# Antibody side chains at the surface of RBM12

The surface this antibody Fv covers is a patch of strands and adjoining loops on human RNA-binding protein 12 (RBM12), where basic, amide and aromatic side chains lie close together.

Target sequence: FCVYLKGLPFEAENKHVIDFFKKLDIVEDSIYIAYGPNGKATGEGFVEFRNEADYKAALCRHKQYMGNRFIQVHPITK

Starting Fv: VH: QVQLVQSGAEVKKPGASVKVSCKASGYTFTSYYMNWVRQAPRQGLEWMGMIQPSEGETYYAQKFKDRVTMTRDTSTSTVYMELSSLRSEDTAVYYCARSGNDTGDFYFDYWGQGTLVTVSS VL: DIVMTQTPLSLSVTPGQPASISCRSSESLLFTEDETYFYWYLHKPGQPPQLLIYLGSNRASGVPDRFSGSGSGTDFTLKISRVEAEDVGVYYCMQTFQMPKTFGGGTKVEIK

Backbone model:
């Protein structure tokens, strides 16, 4: 039950992802934030949820704000 | 049909506060952000901040952060904007404007009629 | 804050002639290759602002097809193919890419 994140702030850290999905059962070890060659976040990330209910709730947070940026939350197909 | 009806014009003295209301109807009040935008005489549009009515989370432009308070009453589908320590440069028409949809924030699709606030000694 | 710079400040147009308004953002507003969080509004005296263009190039409902928006990233243009008397007012660009939401300084369009 994984989601793909777009639009993360340059200063995004794991704690910001955890707060964005507060009240949901997130797999904290699964949090991935992509960094560019300059050491700053590229705006992309990934995170896993422990159950389907929290995964569906996470998708409903699409275009909600992390700091001054709204975040796109997309389902992952593998 | 979506409607945003604002409270009437106000005349205030410097140092006072004003509280403008915006009553929403015709949609699910808690599903959309409510923004406040003002325009002073001979000036452009200026975004002041917004509130998400479901839990009352607010976001303020830095310029207004210390003087503005936005609240809502979900039982009456009404948003309030209070601006304190008024100055003459706060004389403006204040608009509420709805933004977003069920999945997040978006453009301003519906606007209130505007409320003139005049600050004069 | 993202600064939105509009040019020109005012525009005097003969009825039936085209008009063009430019807006430049201090940062790219392109969120994805398809979504640019950029908008055009028209503010007529005595009325609230009216949405003309959303997401860079989409006309809002009820907006005549003589209005068109183009551009992405940082440089945006609103074109009016044939200016009519009801098009008089102040045009504003706006972004919602990040908070605070910001408007351009406005472009006054009038008939000469």
């Amino acid at each position: 039950f994984c989601v793909y994140l777009k639009g993360l702030p340059f200063e995004a850290e794991n704690k910001h992802v955890i707060d964005f999905f507060k009240k949901l059962d997130i797999v904290e070890d699964s949090i991935y934030i992509a960094y560019g060659p300059n050491g700053k976040a590229t705006g992309e990330g990934f995170v896993e949820f422990r159950n389907e209910a929290d995964y569906k709730a996470a998708l409903c947070r699409h275009k909600q704000y992390m700091g001054n940026r709204f975040i796109q939350v997309h389902p992952i197909t593998k | 049909q979506v409607q945003l009806v604002q409270s009437g014009a106000e005349v205030k003295k410097p140092g006072a506060s004003v509280k403008v209301s915006c009553k929403a109807s015709g949609y699910t009040f808690t599903s959309y952000y409510m923004n406040w935008v003002r325009q002073a005489p001979r000036q452009g549009l200026e975004w002041m901040g917004m509130i998400q009515p479901s839990e009352g989370e607010t976001y303020y432009a830095q310029k207004f952060k210390d003087r503005v308070t936005m609240t809502r009453d979900t039982s009456t589908s009404t948003v309030y904007m209070e601006l304190s320590s008024l100055r003459s440069e706060d004389t403006a028409v204040y608009y509420c404007a709805r933004s977003g949809n069920d999945t997040g924030d978006f453009y301003f699709d519906y606007w209130g009629q505007g409320t003139l606030v005049t600050v004069s000694s | 804050d993202i600064v939105m710079t509009q040019t020109p400040l005012s525009l005097s147009v003969t009825p039936g002639q085209p008009a063009s308004i430019s807006c430049r953002s201090s940062e790219s507003l392109l969120f994805t290759e398809d979504e640019t969080y950029f908008y055009w509004y028209l503010h007529k005296p005595g009325q609230p602002p009216q949405l003309l263009i959303y997401l860079g190039s989409n006309r809002a409902s009820g907006v005549p097809d003589r209005f068109s928006g183009s551009g992405s990233g940082t440089d945006f243009t609103l074109k009016i193919s044939r200016v009519e008397a009801e098009d008089v007012g102040v045009y504003y660009c706006m972004q919602t890419f990040q908070m605070p939401k910001t408007f351009g300084g406005g472009t006054k369009v009038e008939i000469k």

The target's strands supply K6, K63, Q64, Y65, R69, F70, I71 and Q72, and its loops add G7, K23, G67 and N68. Binder residues carry the prefix H: (heavy chain) or L: (light chain), while target residues have none. Numbering is sequential along each chain and follows no antibody scheme.

All structures and binding outcomes here are predictions from a computer model, and none is measured. Each trial makes swaps in the template, the best design so far, and is compared with it. The first template is the starting Fv, which cannot be placed reliably on the target.

## Trial 1: CDR-H2, H3 and L1

H:Y59M, H:D105T and L:E33Q are together predicted to be harmful. They remove an aromatic ring and two negative charges. Losing acids could be unfavorable against a basic patch, but neither design has a dependable pose, so contacts cannot explain the result. The template stays.

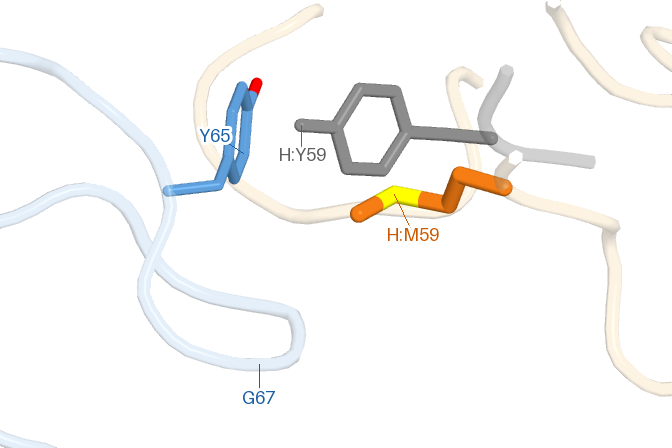
H:Y59M near target Y65 and G67, with the old side chain gray, the new one orange and target residues blue, as in every close-up. The close-ups each come from a single predicted structure, whose polar contacts are dashed; the text follows the consensus of the predictions, so the two can differ.

## Trial 2: CDR-L1 and L3

With L:E33K, L:F97E and L:M99Q, predicted binding is essentially unchanged. One charge is reversed and two hydrophobic side chains become polar, yet the placement of the Fv remains uncertain. None of the swaps is kept.

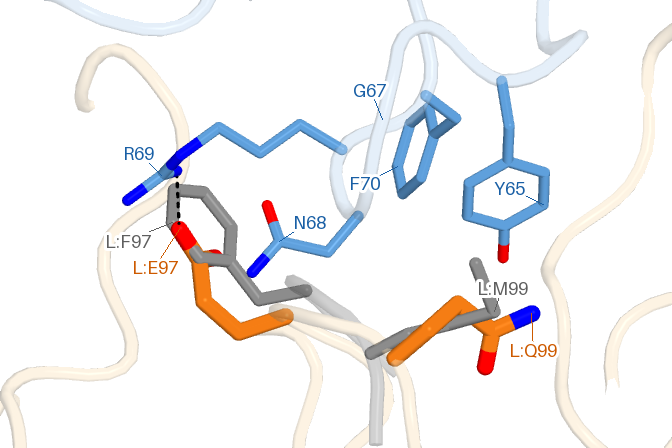
L:M99Q and L:F97E beside target Y65, N68, R69 and F70.

## Trial 3: CDR-H1, H2 and H3

The combination of H:Y33N, H:M50Y and H:T103E is predicted to be neutral. CDR-H1 loses a ring, CDR-H2 gains one and CDR-H3 gains an acid. There is still no trustworthy interface to interpret, and the starting Fv remains the template.

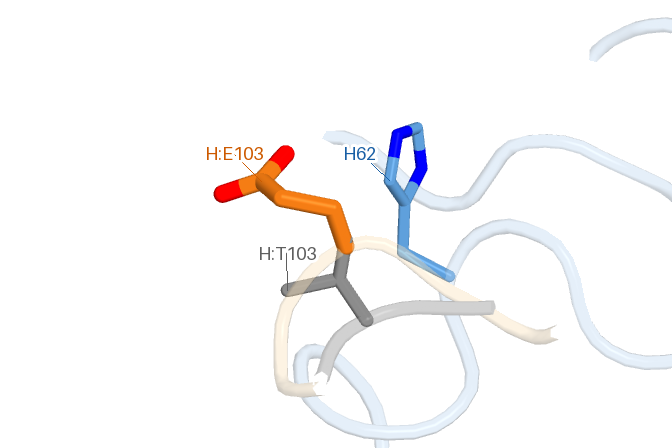
H:T103E near target residue H62.

## Trial 4: CDR-H3, L1 and L3

The variant with H:N101W, L:E33D and L:K101Y comes out far ahead in the prediction. A defined pose appears: H:W101 lies against target Q64, L:D33 forms a salt bridge with K63, and L:Y101 hydrogen-bonds to Y65.

Tryptophan offers a broad packing face, and replacing lysine with tyrosine may ease repulsion from this basic surface. Because the swaps arrive together, none can take the credit alone. All three enter the template.

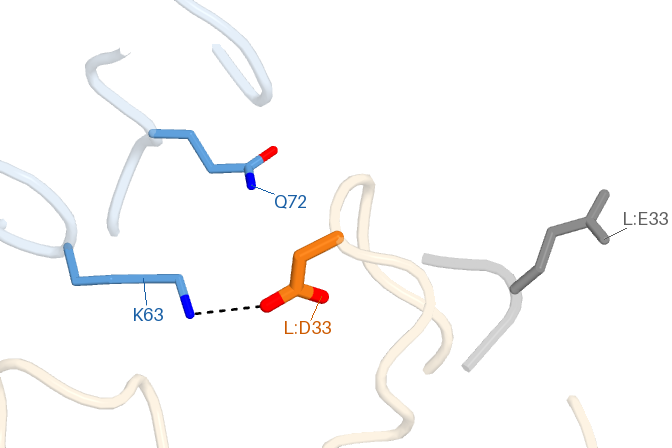
L:E33D with target K63 and Q72, the old binder superimposed on the new pose.

## Trial 5: CDR-H3

H:W101D is predicted to be strongly deleterious. Where tryptophan rests on Q64, aspartate makes no stable target contact, probably because it is too short and polar to replace the indole.

The effects spread. L:D33 trades its K63 salt bridge for packing and a hydrogen bond with Q72, and H:F106 gains contact with K63. The hydrogen bonds from L:T32 to Q72 and from L:Q98 to R69 disappear. The template keeps its tryptophan.

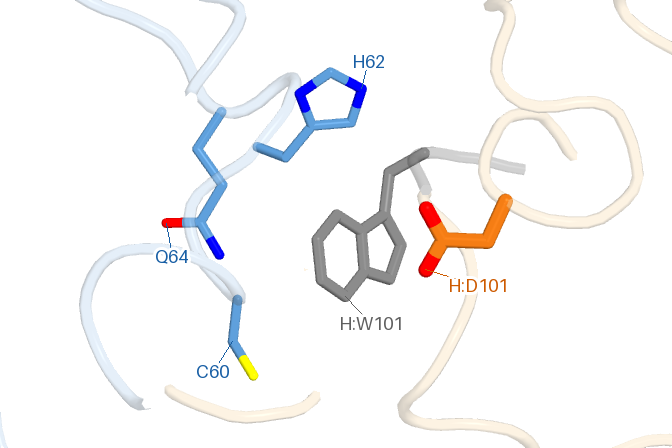
H:W101D with target residues C60, H62 and Q64.

## Trial 6: CDR-H3 and L1

H:W101N, L:D33E and L:Y37F give a much poorer predicted binder, with no reliable pose. In the template, H:W101 covers Q64, L:D33 pairs with K63, and L:Y37 hydrogen-bonds to K63 while leaning on F70. The swaps shrink the first side chain, lengthen the second and strip the hydroxyl from the third. Any of these could contribute, and all are discarded.

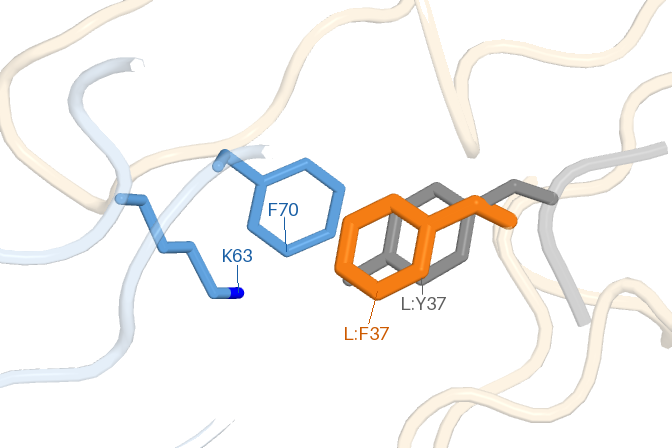
L:Y37F beside target K63 and F70.

## Trial 7: CDR-H3 and L1

When H:W101N is paired with L:F31W, predicted binding is sharply reduced and the pose becomes uncertain. The template's L:F31 nestles among target G7, R69, F70 and Q72, where a larger ring may not fit. However, the loss of H:W101 could explain the decline by itself. The template stands.

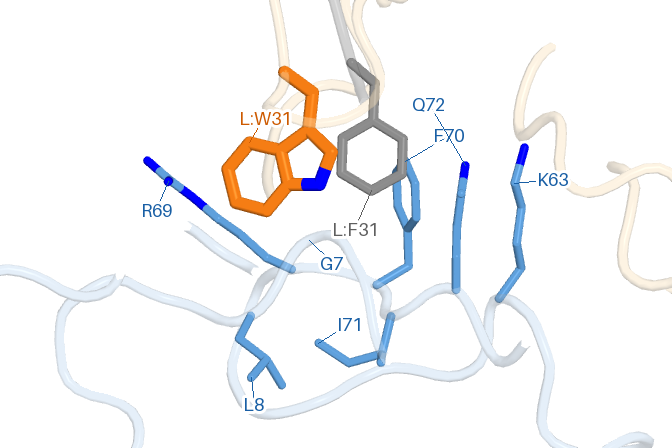
L:F31W among target residues including G7, R69, F70 and Q72.

## Trial 8: CDR-H3

H:F106Y is predicted to be slightly helpful. The ring still touches F70 and now also meets Y65, and the tyrosine hydrogen-bonds to the backbone of K63. The added hydroxyl plausibly finds a partner at no cost to packing.

Nearby, H:Y33 and H:W101 gain hydrogen bonds to Q64 and L:Y37 gains packing against K63, although L:Q98 loses its bond to R69. H:Y106 is carried forward.

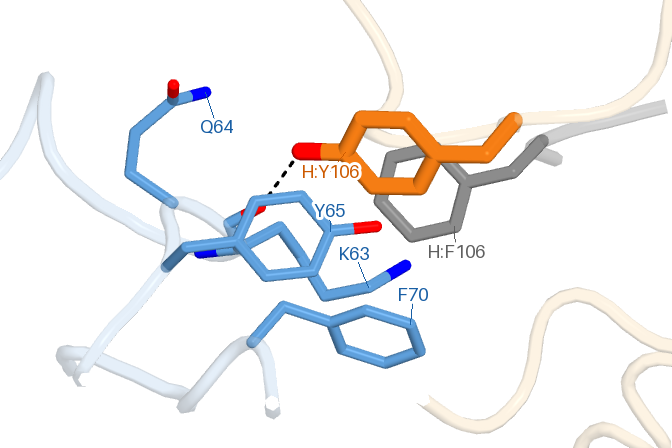
H:F106Y with target K63, Q64, Y65 and F70.

## Trial 9: CDR-H3, L1 and L3

The design with H:T103Y, L:T32L and L:F97D falls far behind in the prediction and can no longer be placed with confidence. In the template, H:T103 only grazes K63, L:T32 hydrogen-bonds to Q72, and L:F97 lies against R69.

Leucine cannot make threonine's side-chain hydrogen bond, aspartate gives up nonpolar surface, and tyrosine adds bulk. Their shares cannot be separated, but an acid near R69 evidently does not rescue this set, which is dropped.

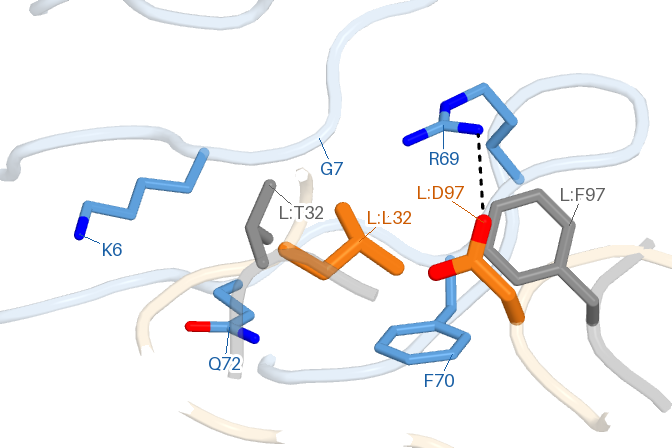
L:T32L and L:F97D with target K6, G7, R69, F70 and Q72.

## Trial 10: CDR-L1

L:Y37H is predicted to be very harmful, leaving no well-defined pose. Tyrosine packs against both K63 and F70 and hydrogen-bonds to the lysine. Histidine is also aromatic and polar, but it is shorter and may be unable to serve both roles. L:Y37 stays.

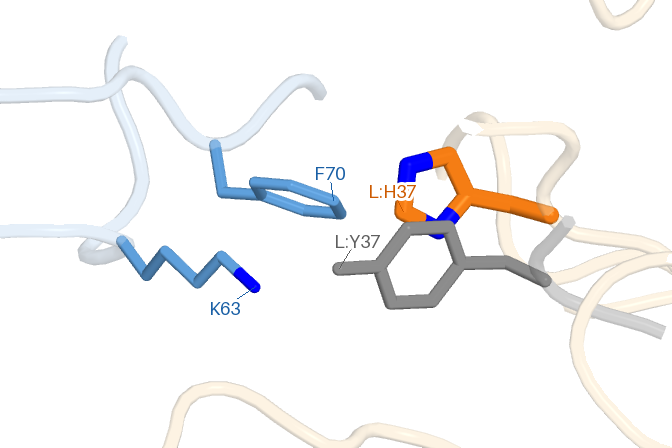
L:Y37H next to target K63 and F70.

## Trial 11: CDR-L1

L:T32N yields a far poorer predicted binder. Threonine hydrogen-bonds to Q72, whereas the asparagine variant has no dependable placement. Since asparagine can also form hydrogen bonds, the position seems to depend on threonine's compact, branched shape or the exact location of its hydroxyl. The swap is rejected.

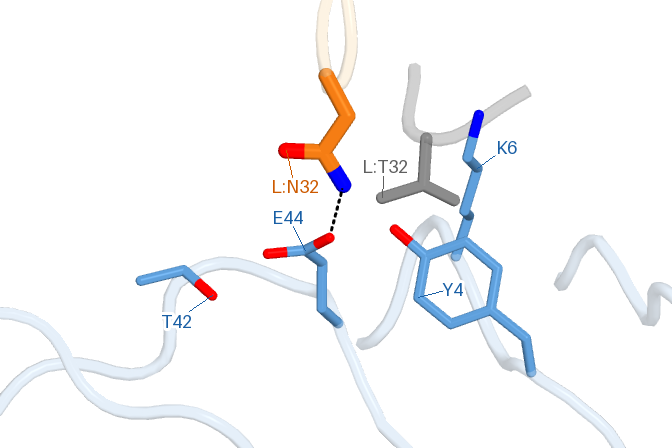
L:T32N with target Y4, K6, T42 and E44, the old binder superimposed on the new pose.

## Trial 12: CDR-H2 and L3

With H:Y59R, L:F97I and L:M99L, predicted binding is improved. H:R59 preserves the packing against Y65 and adds a hydrogen bond to the G67 backbone. L:I97 takes over the contact with R69. L:L99 keeps methionine's packing against Y65 and N68 and the backbone-to-backbone bond with N68, though another hydrogen bond to N68 goes.

Elsewhere, L:T32 settles against G7 and L:Q98 against R69, while H:Y33 loses its bond to Q64. Arginine's reach or the fit of the branched side chains may help, but no swap is isolated. All three join the template.

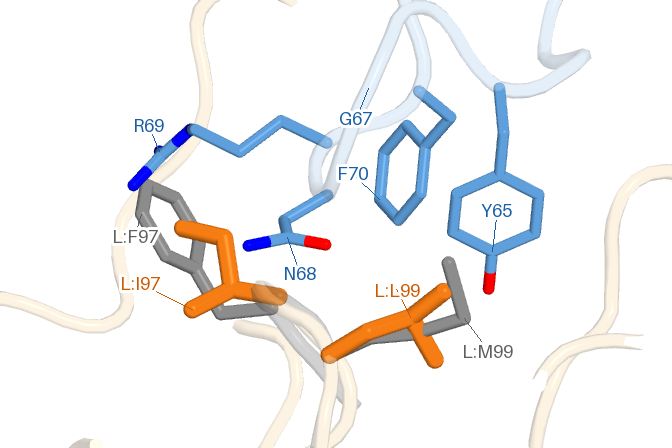
L:M99L and L:F97I beside target Y65, N68, R69 and F70.

## Trial 13: CDR-L1

On its own, L:Y37F is predicted to be severely deleterious. Phenylalanine retains the ring that lies against K63 and F70 in the template, yet the pose becomes unreliable. Only the hydroxyl is missing, which points to the hydrogen bond with K63. Together with the histidine result, this suggests a need for a polar group at tyrosine's full reach. The template is retained.

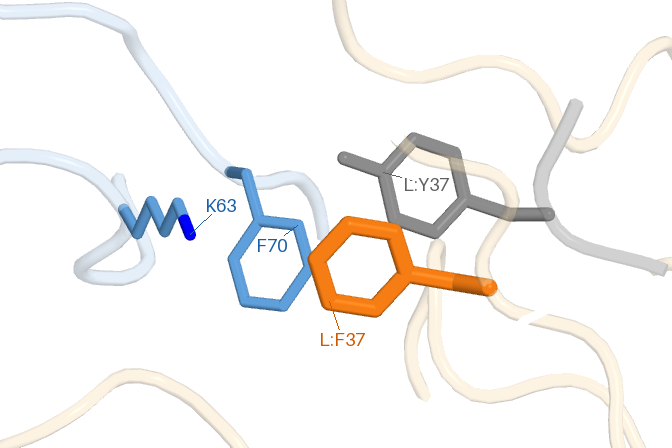
The single swap L:Y37F with target K63 and F70.

## Trial 14: CDR-L3

L:T96L comes out far behind in the prediction. Threonine merely brushes F70, and leucine only skims Y65 and F70, so the larger changes lie elsewhere. The backbone hydrogen bonds from H:W101 to Q64 and from H:G104 to K63 are lost, as is the packing of H:Y106 against Y65.

New contacts do not compensate: H:R59 bonds to the Y65 backbone, L:E27 forms a salt bridge with R69, and L:T32 meets K6. Leucine's bulk may displace CDR-H3, and the swap is not kept.

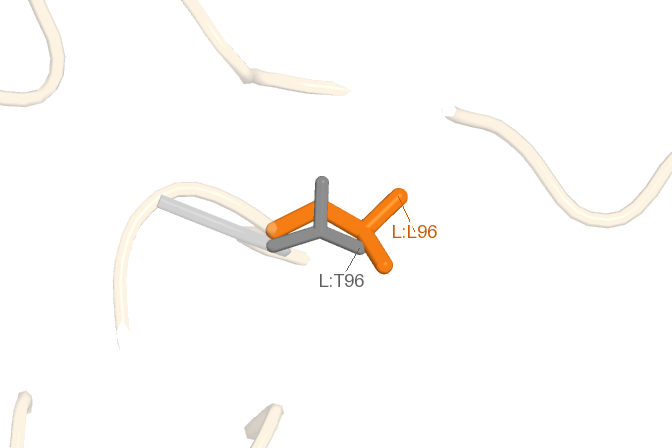
L:T96L, with no target residue near enough to be drawn.

## Trial 15: CDR-L3

L:T96S is predicted to be beneficial and enters the template. Serine, like threonine, hardly reaches F70, so direct contacts do not explain the gain. The order of serine, then threonine, then leucine suggests that a small side chain leaves the neighboring loops room to settle.

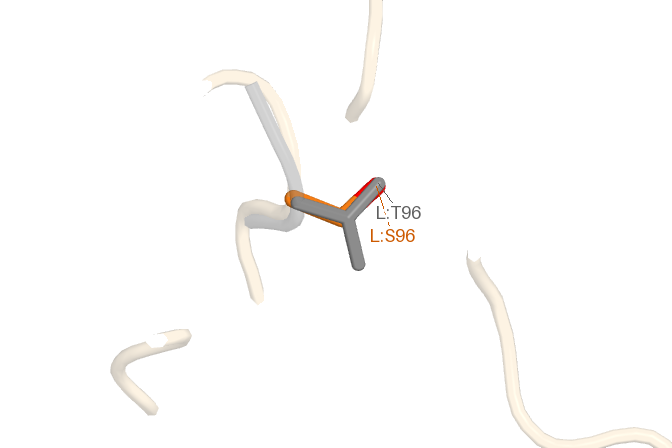
L:T96S, shown without target residues because none lies close enough.

## The resulting design

The best design is that of trial 15, a far better predicted binder than the start, with a confidently modelled interface. It carries H:Y59R, H:N101W, H:F106Y, L:E33D, L:T96S, L:F97I, L:M99L and L:K101Y.

Final Fv: VH: QVQLVQSGAEVKKPGASVKVSCKASGYTFTSYYMNWVRQAPRQGLEWMGMIQPSEGETRYAQKFKDRVTMTRDTSTSTVYMELSSLRSEDTAVYYCARSGWDTGDYYFDYWGQGTLVTVSS VL: DIVMTQTPLSLSVTPGQPASISCRSSESLLFTDDETYFYWYLHKPGQPPQLLIYLGSNRASGVPDRFSGSGSGTDFTLKISRVEAEDVGVYYCMQSIQLPYTFGGGTKVEIK

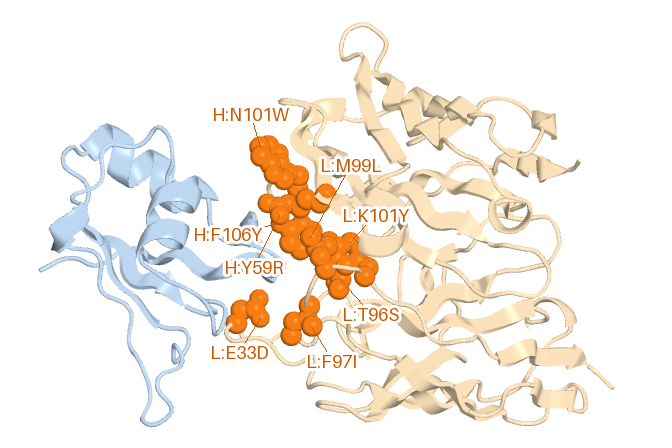
The whole final complex, with the target pale blue, the binder pale orange and side chains that differ from the start as orange spheres.

## What RBM12 wants from a binder

The predictions favor aromatic side chains that both pack and hydrogen-bond around target K63, Q64, Y65 and F70. Single swaps strongly support H:W101 against Q64 and L:Y37 against K63 and F70, with a slight preference for tyrosine at H:106. H:Y33, H:M50, H:R59, L:L99 and L:Y101 surround Y65, although their individual contributions are untested.

Toward G7 and Q72, the favored design presents the ring of L:F31 and the small hydroxyl side chain of L:T32, while L:Q98 engages R69. Arginine at H:59 and branched hydrophobic residues at L:97 and L:99 are favored as a group. The case for L:D33 is less clear, since it arrives with other swaps and its salt bridge is not among the final contacts.

The predictions favor keeping L:96 small and avoiding leucine there. They also disfavor aspartate at H:101 and several swaps that look conservative: phenylalanine or histidine at L:37, and asparagine at L:32.